Scientist: The target is a helix-turn-helix domain protein from Posidoniimonas corsicana: MVAPLIALAAAIAPPPIEPPPFNRKSLAERWGVNERTIDAWIASRKIHAVRLGHQVRISYAEVLRAEAEGIATC

The starting binder is a nanobody, numbered sequentially along its chain: QVQLVESGGGLVRPGGSLRLSCAASGSTSGINVMGWYRQAPGKQRELVARITRGGSTEYADSVKGRFTISRDNAKNAVYLQMNSLKPEDTAVYYCNALKKGSDTHLYWGQGTQVTVSS

Structure prediction before any mutation:
Amino acid sequence: MVAPLIALAAAIAPPPIEPPPFNRKSLAERWGVNERTIDAWIASRKIHAVRLGHQVRISYAEVLRAEAEGIATC
Amino acid sequence: QVQLVESGGGLVRPGGSLRLSCAASGSTSGINVMGWYRQAPGKQRELVARITRGGSTEYADSVKGRFTISRDNAKNAVYLQMNSLKPEDTAVYYCNALKKGSDTHLYWGQGTQVTVSS
């Protein structure tokens, strides 16, 4: 989803990691779990998500936190 | 409570090989999936390979034919044999484990650096 933007001149540093919005499906794919597992973690507040209408979004910051800390019994 | 410790990373020339190891300790009963992920500078963490307790494997397309995941269930260890390494394989490699029981738990290691360079 993220399109790379490449500036030629003085801003030639690579763009920062521009995380795509994570939804149930994309996070499940990233972590190799089914979507029901993502749903269970959201429902038990082991990962934080926000709702935008009918969509669920998990911020990249939350994904990084979960990867650093793991997801275990609260 | 599960701790994962990776080892085997290092510097290697293109075309070379490395073998990564990851050992799980602590409350390891119930670990049913273990895997390797990697993150290169400026990129998102991505799946490299994973393996179930029963031996079923999955690989990223970019590593098929070059990398082999294997597992020792008695030691709760997972290994990644990386052959024909390319500069684009340069990344921090992370081990993870999925433990299933009444709840599902996900654990990550601290990572081991793999650098493929002339």

Colleague: Nothing here is measured in a lab; structures and outcomes alike are computed predictions.

Scientist: Binder Thr104, in CDR3, rests against target Thr37 and Trp41, and its backbone hydrogen-bonds to Trp41. What happens to binding with p.Thr104Leu?

Colleague: Predicted binding deteriorates, so the starting design remains the running best. The variant has no reliable placement on the target, leaving no new contacts to read. Threonine's compact shape or its hydroxyl may suit this spot.

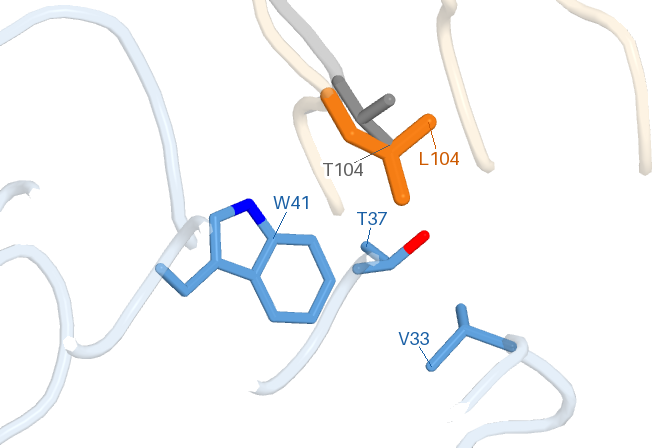
Binder p.Thr104Leu is laid onto the earlier pose near target Val33, Thr37 and Trp41, with the old side chain gray, the new one orange and target residues blue. Throughout, dashed lines are the polar contacts of just the one model drawn; the discussion ignores those that don't recur across predictions.

Scientist: Binder His105 touches target Ala72 and Thr73, hydrogen-bonding to both the backbone and side chain of Thr73. Would binding be better or worse after p.His105Glu?

Colleague: Far better, by prediction, and this becomes the running best. Glutamate makes the same contacts, so they don't explain the gain. Its negative charge may suit nearby target Lys46, though no salt bridge appears between them.

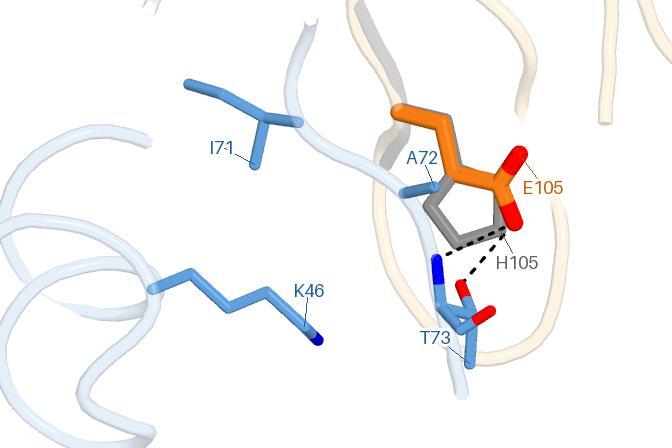
Binder p.His105Glu is shown with target Lys46, Ile71, Ala72 and Thr73.

Scientist: Binder Leu106 nestles against target Trp31, Trp41 and Ile71, with a backbone-to-backbone hydrogen bond to Ile71. Does p.Leu106Ala reduce the hold on the target?

Colleague: Yes, the predicted hold is greatly reduced, so leucine stays. No dependable bound arrangement emerges. Alanine's methyl group is probably too small to cover those hydrophobic side chains.

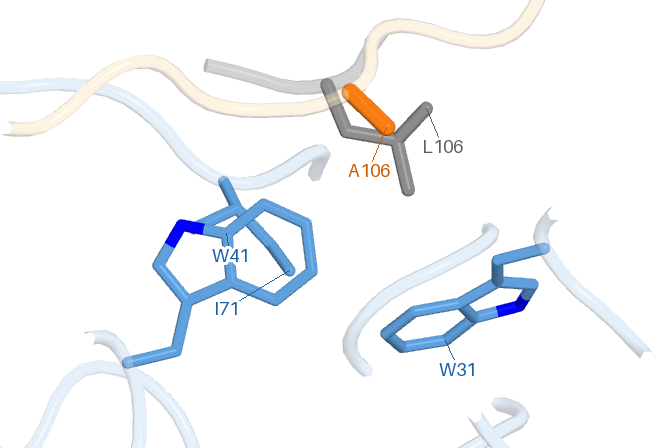
Binder p.Leu106Ala is laid onto the earlier pose beside target Trp31, Trp41 and Ile71.

Scientist: Binder Tyr107, also in CDR3, lies against target Ala72. Is p.Tyr107Arg likely to gain or lose affinity?

Colleague: It is predicted to lose a great deal, and tyrosine stays. Arginine trades that contact for a hydrogen bond to the backbone of target Glu69, while binder Glu105 loses its hydrogen bonds to target Thr73. The ring may help seat this stretch of the loop.

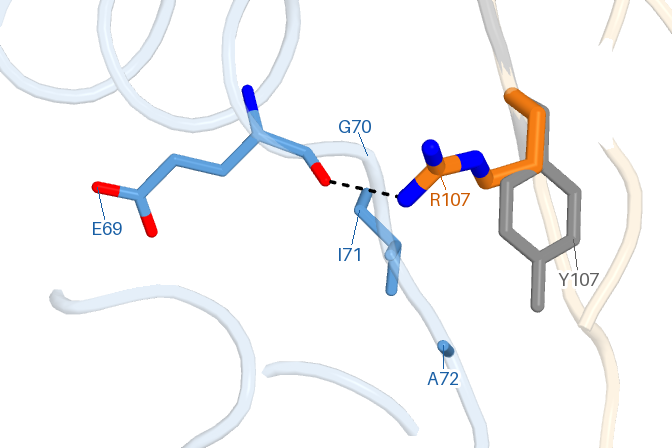
Binder p.Tyr107Arg is shown with target Glu69, Gly70, Ile71 and Ala72.

Scientist: Back at binder Leu106, against target Trp31, Trp41 and Ile71, what happens with p.Leu106Ile?

Colleague: Modelled binding improves, and Ile106 joins Glu105 in the running best. It touches the same residues and keeps the backbone hydrogen bond, so the contacts offer no explanation. Branching closer to the backbone might fit the patch more snugly or steady the loop.

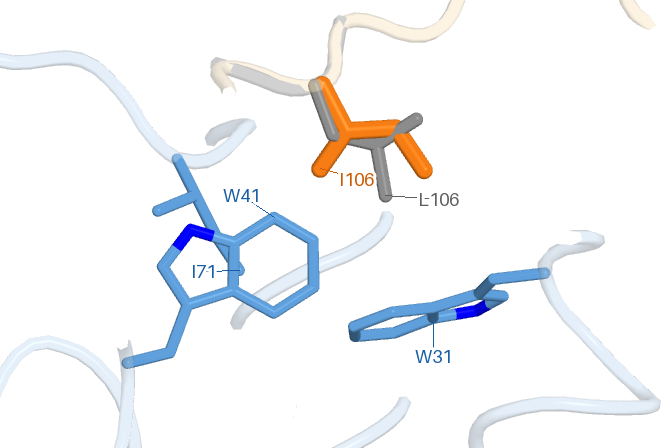
Binder p.Leu106Ile appears beside target Trp31, Trp41 and Ile71.

Scientist: The substitution p.Thr104Gln puts a longer polar side chain where the binder's threonine meets target Thr37 and Trp41. Would it bind better or worse?

Colleague: Far worse, the prediction says, so threonine stays. The binder cannot be placed with confidence. Polarity alone seems insufficient to replace threonine, which suggests that shape matters.

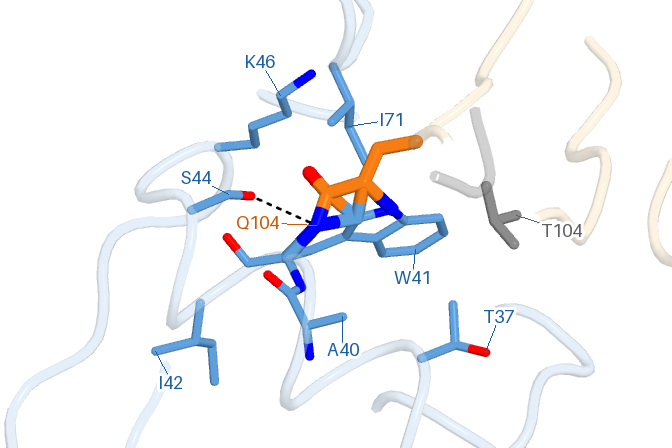
Binder p.Thr104Gln is shown among target residues including Thr37, Trp41, Lys46 and Ile71.

Scientist: Binder Asn32, in CDR1, makes no lasting contact with the target. Does p.Asn32Asp weaken the hold?

Colleague: No, the computed hold is about the same, and the substitution is not carried forward. Aspartate finds no consistent partner either, which probably explains why the added charge matters so little.

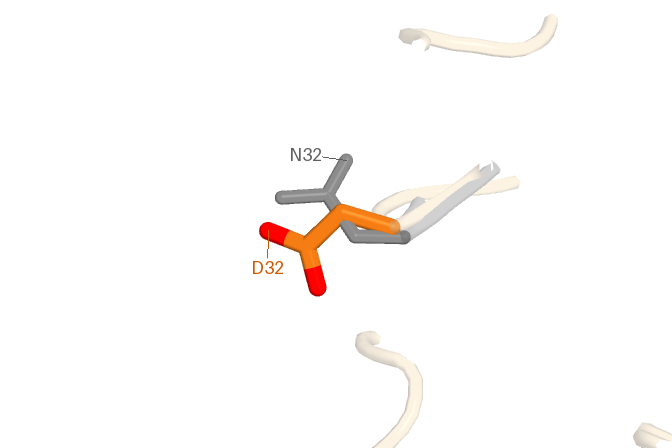
Binder p.Asn32Asp is shown with no target residue close enough to draw.

Scientist: Assess p.Thr104Phe, which gives the binder an aromatic ring where threonine touches target Thr37 and Trp41. Is affinity likely to rise or fall?

Colleague: It is expected to fall sharply, leaving the running best unchanged. No trustworthy complex emerges. Although a tryptophan is close by, there may be no room for a ring at this position.

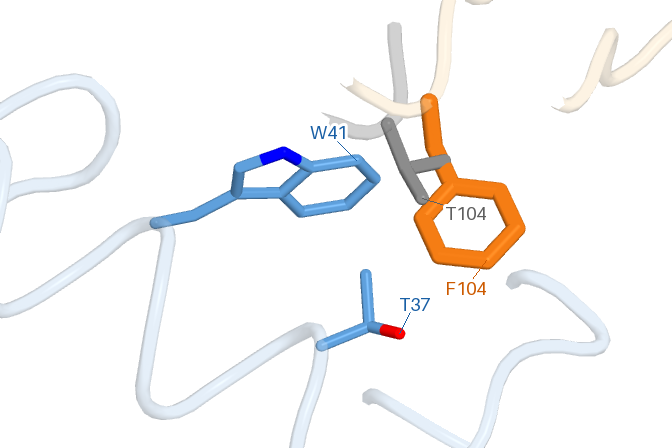
Binder p.Thr104Phe appears beside target Thr37 and Trp41.

Scientist: Binder Glu105 touches target Ala72 and Thr73 and hydrogen-bonds to the latter. What happens to binding with p.Glu105Leu?

Colleague: Predicted binding deteriorates greatly, so glutamate stays. Leucine touches both residues and target Ile71 too, but its side chain cannot hydrogen-bond, and binder Asp103 loses contact with target Thr73. Extra hydrophobic contact apparently cannot replace glutamate's polar interactions.

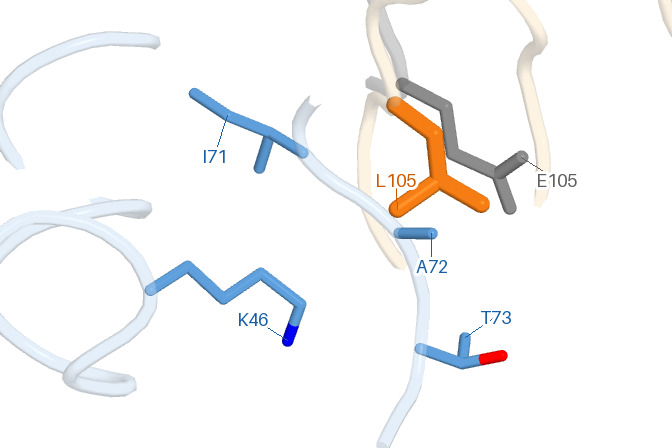
Binder p.Glu105Leu is shown with target Lys46, Ile71, Ala72 and Thr73.

Scientist: In CDR2, binder Arg50 lies against target Gly32 and hydrogen-bonds to its backbone. Would p.Arg50Tyr bind better or worse?

Colleague: Far worse in the prediction, and arginine stays. The variant's position on the target is uncertain. A rigid ring may be unable to reach that backbone as the flexible arginine does.

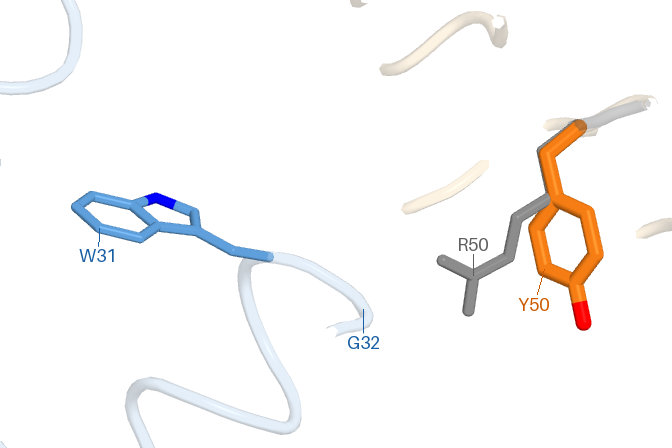
Binder p.Arg50Tyr is laid onto the earlier pose near target Trp31 and Gly32.

Scientist: Does p.Thr104Ala, trimming the binder side chain that meets target Thr37 and Trp41, reduce the hold?

Colleague: Yes, the modelled hold is much reduced, with no convincing placement, and threonine stays. Since a smaller residue loses as well as the larger ones, crowding cannot be the whole explanation. The site probably favors threonine's particular combination of size, branching and hydroxyl.

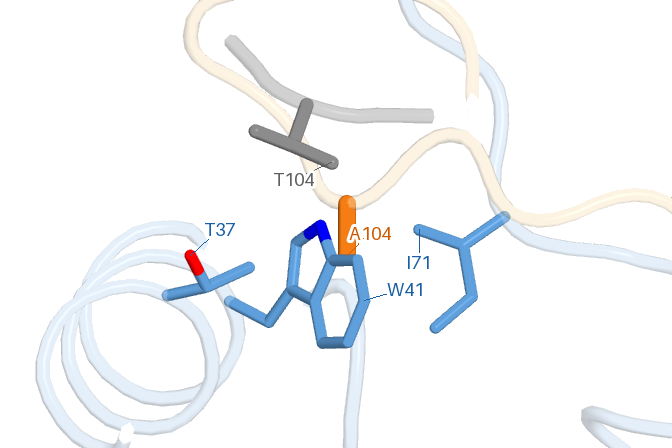
Binder p.Thr104Ala is laid onto the earlier pose beside target Thr37, Trp41 and Ile71.

Scientist: The binder's Val33, in CDR1, has no consistent contact with the target. Is p.Val33Arg likely to gain or lose affinity?

Colleague: It is predicted to gain, and Arg33 joins Glu105 and Ile106 in the running best. Arginine hydrogen-bonds to the backbones of target Trp31 and Gly32, probably helping by reaching groups that valine cannot. Elsewhere, binder Gln1 now touches target Ala72, while binder Arg50 and Glu105 lose their hydrogen bonds to the backbones of target Gly32 and Thr73, respectively.

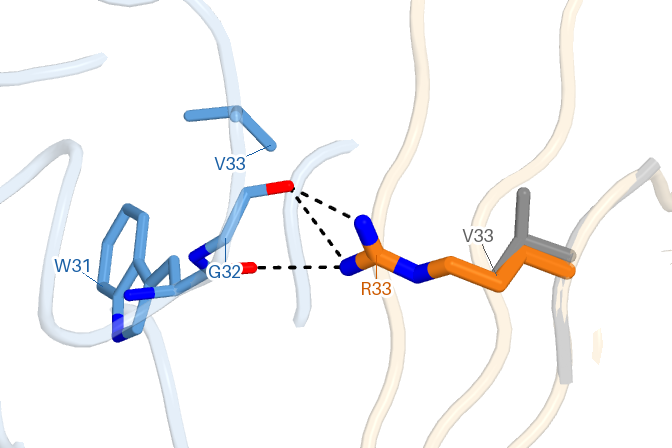
Binder p.Val33Arg is shown with the target's Trp31, Gly32 and Val33.

Scientist: What happens with p.Tyr107Val, which replaces the binder's ring against target Ala72 with a small hydrophobic side chain?

Colleague: Computed binding deteriorates, so tyrosine stays. Valine only grazes target Gly70, and binder Leu98 loses contact with target Val33. As with arginine here, removing the ring seems to unsettle other parts of CDR3.

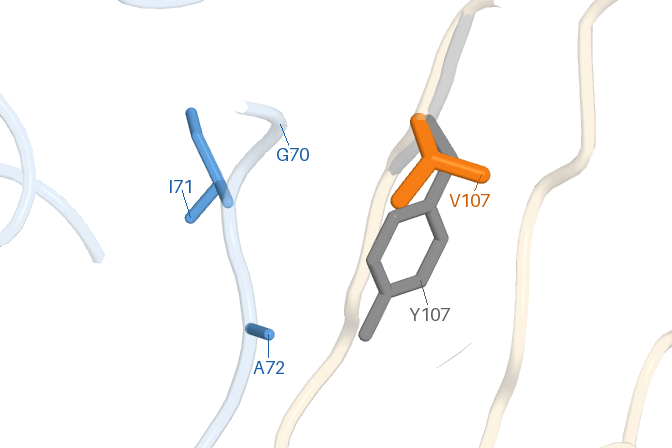
Binder p.Tyr107Val appears beside target Gly70, Ile71 and Ala72.

Scientist: Binder Ile106 sits against target Trp31, Trp41 and Ile71. Would binding be better or worse after p.Ile106Phe?

Colleague: Far worse, as modelled, and isoleucine stays. Phenylalanine keeps those partners and the backbone hydrogen bond. Binder Arg50 regains its bond to target Gly32, but binder Leu98 loses target Val33. These changes hardly explain so large a drop, though the bulkier ring may shift the loop.

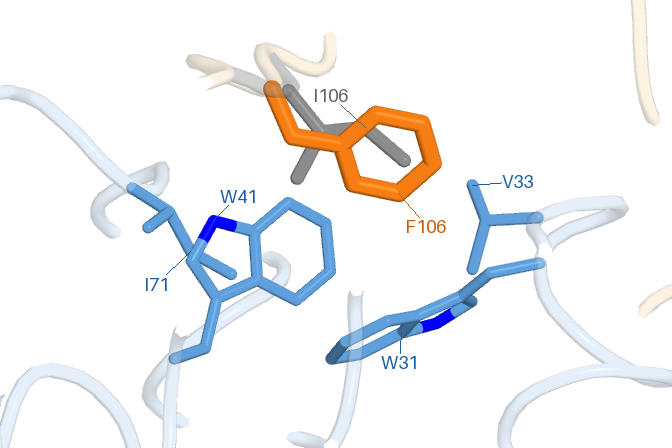
Binder p.Ile106Phe is shown with target Trp31, Val33, Trp41 and Ile71.

Scientist: Does p.Ile106Leu, restoring the binder's original residue against those two target tryptophans and Ile71, reduce the hold?

Colleague: Yes, the predicted hold is reduced, and isoleucine stays. Leucine keeps both tryptophans and the backbone hydrogen bond, but no longer packs against target Ile71. Binder Gln1 and Leu98 also lose touch with target Ala72 and Val33, respectively. Isoleucine is now preferred in two backgrounds, probably for its shape, since the two residues are the same size.

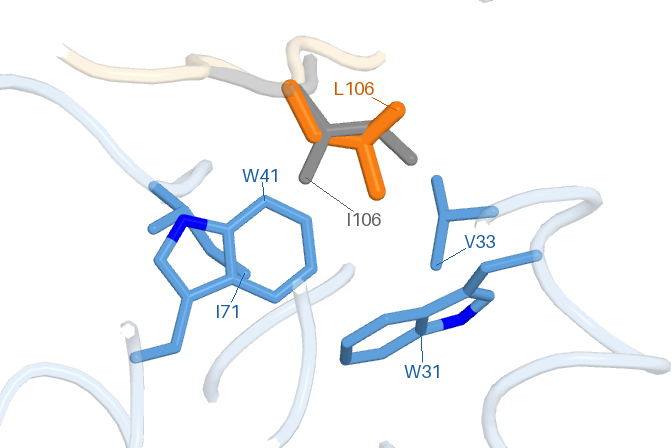
Binder p.Ile106Leu appears with target Trp31, Val33, Trp41 and Ile71.

Scientist: Assess p.Ile106Trp, where the binder's isoleucine meets target Trp31, Trp41 and Ile71. Is a gain or loss of affinity likely?

Colleague: A large loss is predicted, and the running best stands. No reliable bound structure emerges. Tryptophan is probably too bulky, in keeping with the phenylalanine trial.

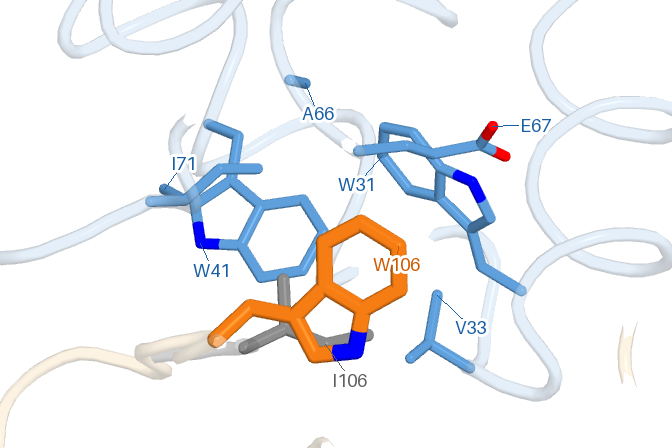
Binder p.Ile106Trp is shown among target Trp31, Val33, Trp41, Ala66, Glu67 and Ile71.

Scientist: Which design is best overall?

Colleague: The one carrying p.Val33Arg, p.His105Glu and p.Leu106Ile. It has a confidently modelled interface and is predicted to bind far better than the start: QVQLVESGGGLVRPGGSLRLSCAASGSTSGINRMGWYRQAPGKQRELVARITRGGSTEYADSVKGRFTISRDNAKNAVYLQMNSLKPEDTAVYYCNALKKGSDTEIYWGQGTQVTVSS

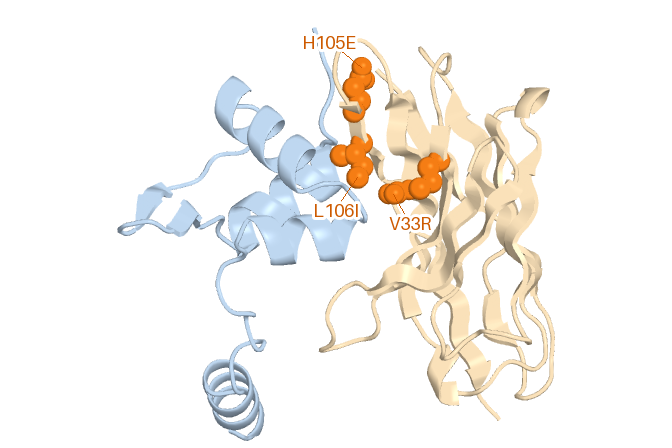
The whole final complex shows the target in pale blue and the binder in pale orange, with binder Arg33, Glu105 and Ile106 side chains as orange spheres.

Scientist: So what does this target want from a binder?

Colleague: The predictions favor a closely fitted CDR3. That means threonine at 104 against target Thr37 and Trp41, glutamate at 105 hydrogen-bonding to target Thr73, and tyrosine at 107 over target Ala72. At 106 they favor a medium-sized aliphatic side chain, isoleucine ahead of leucine, against target Trp31, Trp41 and Ile71.

Outside CDR3, they favor arginine at binder position 33 to reach the backbone of target Trp31 and Gly32. Arginine also beats tyrosine at 50, though that comparison precedes Arg33. The model includes salt bridges from binder Asp103 and Arg45 to target Lys46 and Glu67, respectively, and framework contacts from binder Tyr37, Gln44 and Trp108, but no trial tests their importance.

The predictions argue against shrinking or enlarging binder Thr104, trading the polar group at 105 for leucine, putting alanine or an aromatic ring at 106, and removing the ring at 107.